The target is histidinol-phosphatase from leotiomyceta.

Target sequence: MAFTMHSHSGQFCPGHAKDQLEDIIKHAISIGYKTMGLTEHMPRYSPADLYPEELDDPEALSCLPPRHAAFLSEATRLRQLYASQLHILIGFEAEWIRASDLPHVRALAADPVVDYFIGSVHHAAGIPIDYDAAYYGKAVAACGGSEEGLYASYYDSQMEMLTALRPKVVGHFDLIRLLSAEPGRKLRGWEGGRVWEKVRRNLEFVAGYGGLLECNTSALRKGLEEPYPSREIAEEWVRLGGRFTMSDDSHGIAQVATNYGRGLGFLESIGVEEVWTFERKGGDGKEEVVEKRVSLREFRSSLGLEIV

Starting minibinder: DPLEEAAQEFIQELRQVAEQYPDFNIDDYEGGNLGDEDIEFELATPYGRNELQQALFVRQNALRRFLEREAER

All structures here are computed models, and all binding outcomes are predictions rather than measurements.

## Design 1: F57Y

The starting binder is the first reference. Its F57, on helix 4, rests against target A133 and L179. With F57Y, predicted binding is essentially unchanged. Tyrosine keeps both contacts and adds a hydrogen bond to the L179 backbone, without evident benefit. The reference stays.

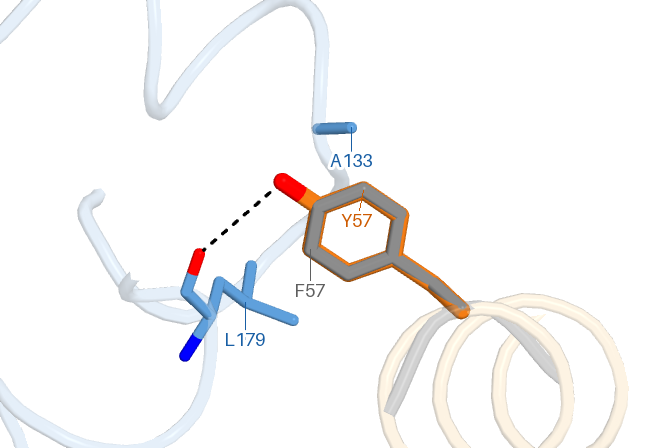
F57Y beside target A133 and L179, with the old side chain gray, the new one orange and target residues blue. In every panel, a dashed line is a polar contact in that particular model; only those that persist from model to model count as bonds in the text.

## Design 2: E51R/Q54W/N61F

On helix 4, E51 forms a salt bridge with target K222, Q54 hydrogen-bonds to K222 and the target backbone at D130 and Y131, and N61 grazes target S180 and A181. The swaps bring a large predicted loss and are dropped. No reliable pose emerges, though charge repulsion and crowding are plausible causes.

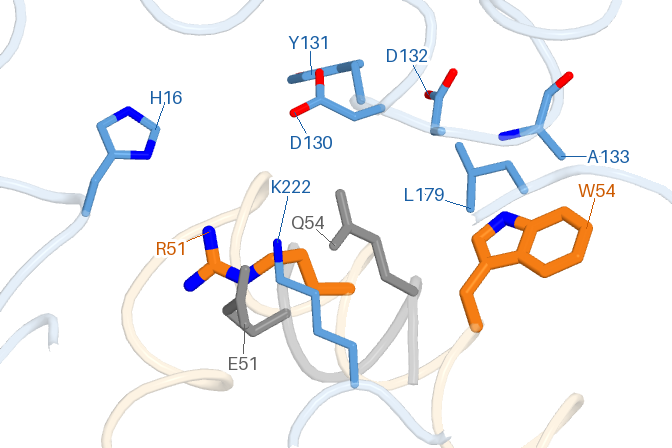
Q54W and E51R near target D130, Y131 and K222.

## Design 3: A55E/F57M/R64P

Along the same helix, A55 brushes target K222, F57 lies against target A133 and L179, and R64 hydrogen-bonds to the backbone of target A181. Predicted binding is reduced, so the reference stands. The variant cannot be placed with confidence. Proline may distort the helix, but its effect is not isolated.

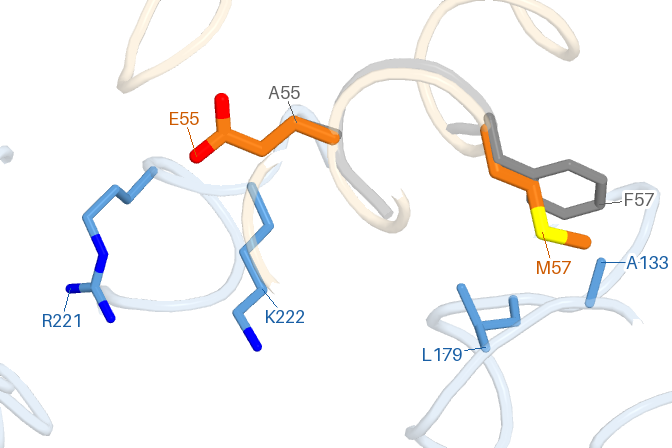
F57M and A55E with target A133, L179, R221 and K222.

## Design 4: N25D/A55S/E72A

Loop residue N25 and helix 4 residue E72 have no lasting target partner, while A55 lightly touches target K222. The calculation is indifferent to these swaps, and none is kept. S55 settles against K222, while binder R64 loses its bond to target A181, possibly an even trade.

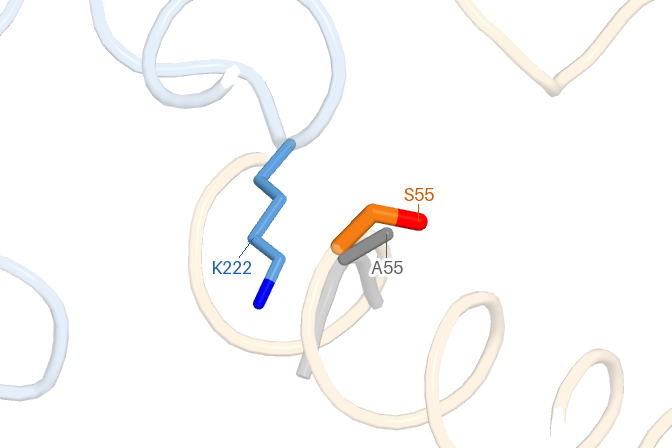
A55S next to target K222.

## Design 5: D38M/R65M

D38, on helix 3, makes no stable contact, and R65, on helix 4, hydrogen-bonds to the backbone of target A181. Predicted binding is improved, and this becomes the reference. M65 lies against target E182, binder N61 gains a bond to the A181 backbone, and M38 remains unengaged. The rearrangement around A181 may help, although either swap could be responsible.

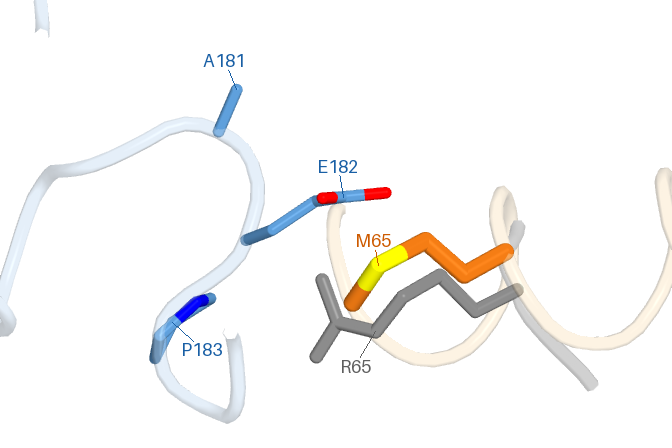
R65M beside target A181, E182 and P183.

## Design 6: D28R/F41W/A55S

D28, on helix 2, lacks a steady partner. F41, on helix 3, leans on target K18, and A55 now sits against target K222. The calculation favors the combination, which is carried forward. R28 forms a salt bridge with target E225, W41 stays on K18, and S55 hydrogen-bonds to the K222 backbone. Offering E225 an opposite charge is a likely contributor, though not tested alone.

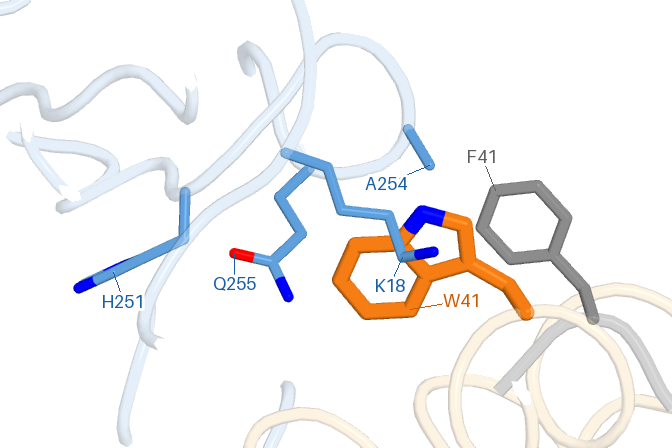
F41W among target K18, H251, A254 and Q255.

## Design 7: E42L

E42, on helix 3, has no persistent contact with the target. Leucine gives a predicted gain and joins the reference. L42 itself only skims target Q255, but binder N33 gains contacts with target R221 and N259, and binder W41 reaches target A254. Meanwhile, binder E51 and S55 lose their polar links to target K222, as does R64 to target A181. The benefit may be indirect, through a shift in how the binder sits.

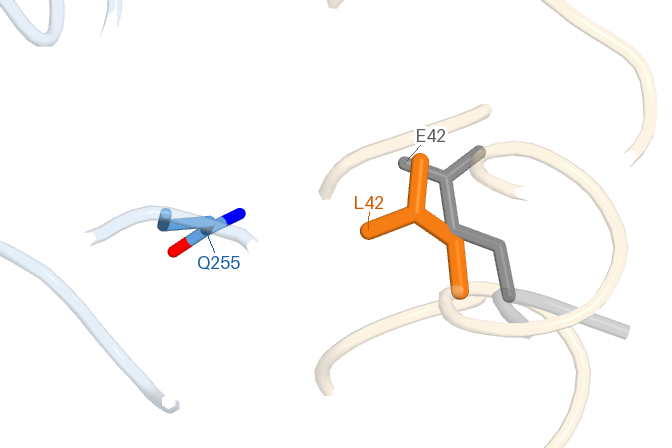
E42L near target Q255.

## Design 8: N61D

In the reference, N61 on helix 4 hydrogen-bonds to the target backbone at S180 and A181. The N61D variant is predicted to bind more weakly and is set aside. D61 merely brushes target A181 and P183, and binder N33 loses its bond to target N259. Asparagine can donate hydrogen bonds to backbone carbonyls and aspartate cannot, which probably explains the loss.

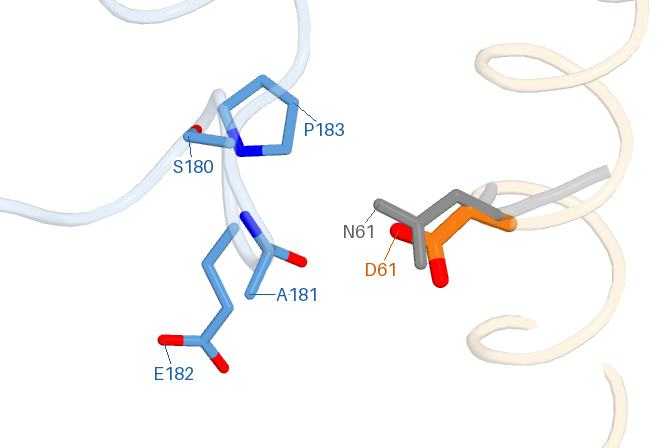
N61D beside target S180, A181, E182 and P183.

## Design 9: I26L/G32S/N33E

I26 on helix 2 and G32 in the following loop have no stable partners, while N33 touches target R221 and hydrogen-bonds to target N259. The set is computed to be favorable and becomes the reference. E33 keeps the same partners, and L26 and S32 gain none. A negative charge near R221 may help, but the contacts do not explain the gain.

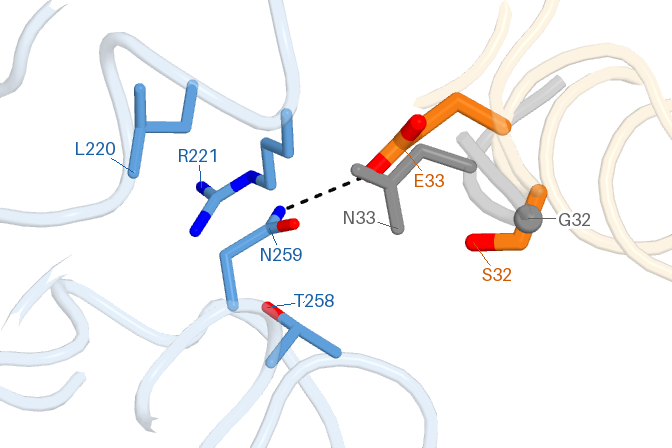
N33E and G32S near target R221 and N259.

## Design 10: N50M/Q53R/F57Y

On helix 4, N50 rests on target Y131 and bonds to its backbone, Q53 has no regular partner, and F57 covers target A133 and L179. This design is predicted to bind more tightly and takes over as the reference. M50 lies on Y131, R53 grazes it, and Y57 keeps the ring's contacts. Binder positions 50 and 54 both lose bonds to the Y131 backbone. Since F57Y alone is neutral in design 1, nonpolar contact from M50 or the charge of R53 seems a likelier cause.

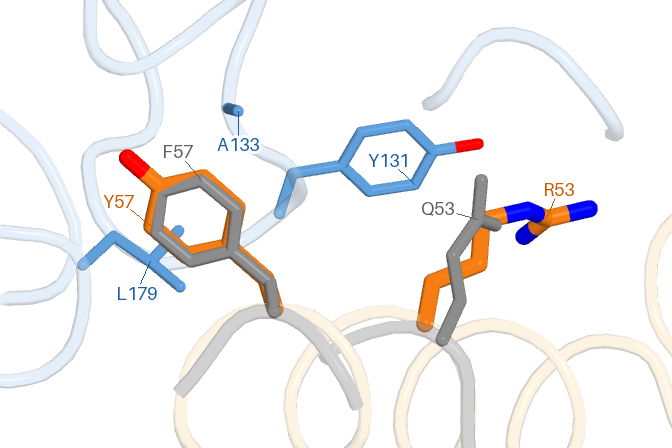
F57Y and Q53R with target Y131, A133 and L179.

## Design 11: Y57W

Binder Y57 sits against target A133 and L179. Tryptophan leaves predicted binding about the same, so tyrosine stays. The larger ring also reaches target S180, but this patch appears to accept any of the aromatic rings tried.

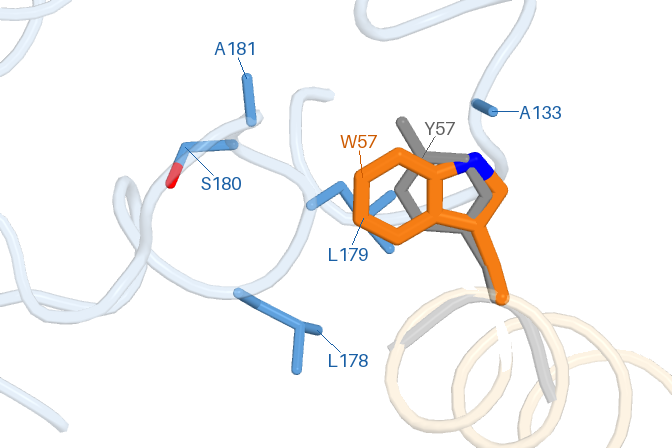
Y57W beside target A133, L179 and S180.

## Design 12: Y47L/E51Y

On helix 4, Y47 contacts target C13 and hydrogen-bonds to target H251. E51 now forms a salt bridge with target R221, touches K222 and bonds to Q255. The pair is strongly disfavored by the calculation and is discarded. Without a dependable pose, new contacts are unknown. Removing the acid beside this basic patch is a plausible cause, as in design 2.

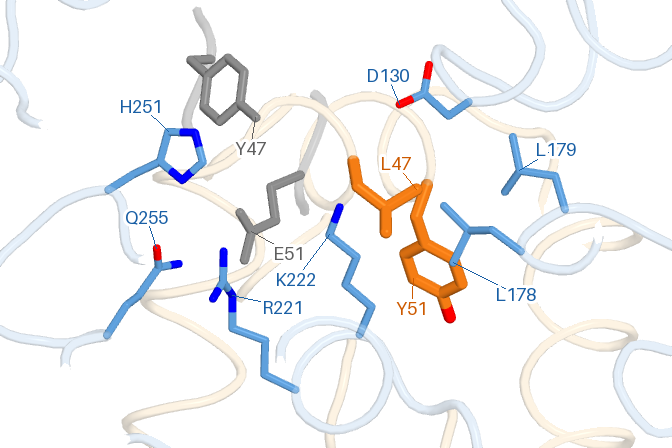
Y47L and E51Y, superimposed on the reference pose, near target R221, K222, H251 and Q255.

## Design 13: W41Y/Y47N/M50I

Binder W41 now lies against target H251, G252 and Q255, Y47 against target C13 and H251, and M50 against target Y131. Predicted binding holds about level, and the reference is retained. Y41 bonds to target D19 and touches A254, N47 skims target C13 and H16, and I50 stays on Y131. Y47 thus seems replaceable here, which casts more suspicion on E51Y in design 12.

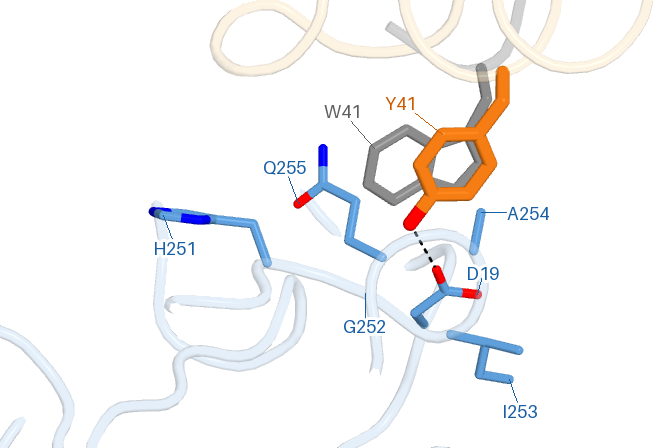
W41Y among target D19, H251, A254 and Q255.

## Design 14: R28E/E33I/L42A

Binder R28 pairs with target E225 and bonds to the G223 backbone. E33 engages target R221 and N259, and L42 grazes target Q255. Predicted binding is greatly reduced, and the swaps are dropped. E28 and A42 hold no steady contact, and I33 scarcely reaches R221. Losing complementary charges at both E225 and R221 probably matters, though the swaps cannot be separated.

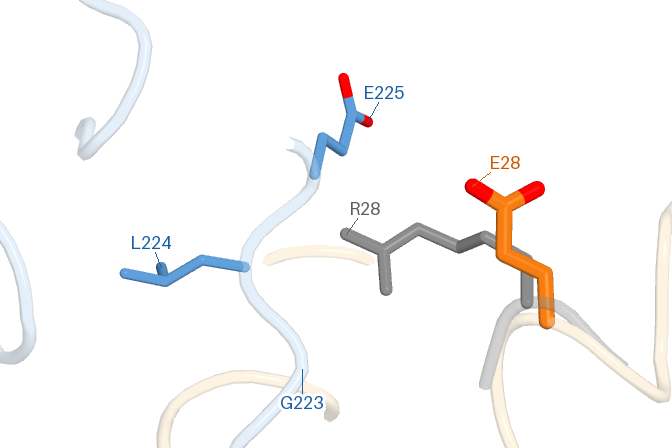
R28E near target G223, L224 and E225.

## Design 15: L42K/E51D/Y57F

Binder L42 brushes target Q255, E51 engages target R221, K222 and Q255, and Y57 covers target A133 and L179. The result is a large predicted loss, leaving the reference in place. D51 forms salt bridges with R221 and K222, and F57 keeps its partners, but binder positions 41, 42 and 51 all lose Q255, and E33 loses target N259. The shorter acid or the new lysine may unsettle this region.

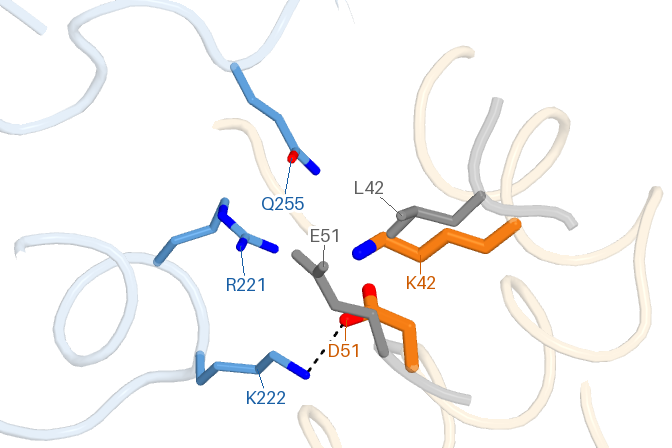
E51D and L42K with target R221, K222 and Q255.

## What the target wants

Design 10 is the best overall, predicted to bind far more tightly than the start.

Final sequence: DPLEEAAQEFIQELRQVAEQYPDFNLDRYEGSELGDEMIEWLLATPYGRMELRQSLYVRQNALRMFLEREAER

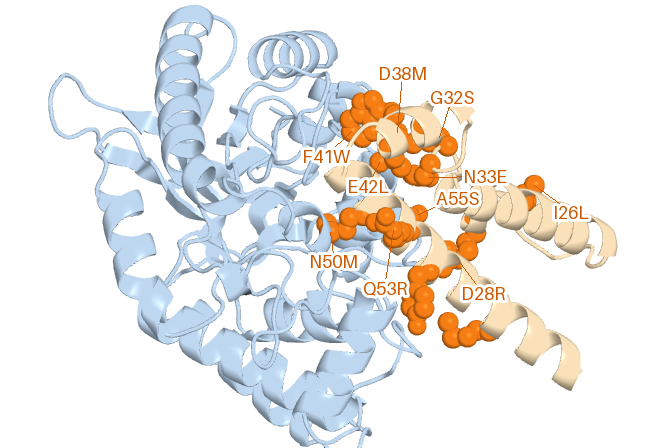
The final complex, with the target pale blue, the binder pale orange and side chains that differ from the start as orange spheres.

The predictions favor an interface built on binder helix 4. Glutamate at 51 faces target R221, K222 and Q255, glutamine at 54 bonds to target D130 and K222, and asparagine at 61 bonds to the target backbone at S180 and A181. Nonpolar contact comes from an aromatic ring at 57, valine at 58 and methionines at 50 and 65.

Outside that helix, favored designs offer arginine at 28 to target E225 and glutamate at 33 to target R221, with an aromatic residue at 41 and leucine at 42.

The calculations disfavor aspartate at 61. On evidence from combined swaps only, they also argue against replacing E51, putting bulky rings at 54 and 61, placing proline in helix 4, and giving up the complementary charges at 28 and 33.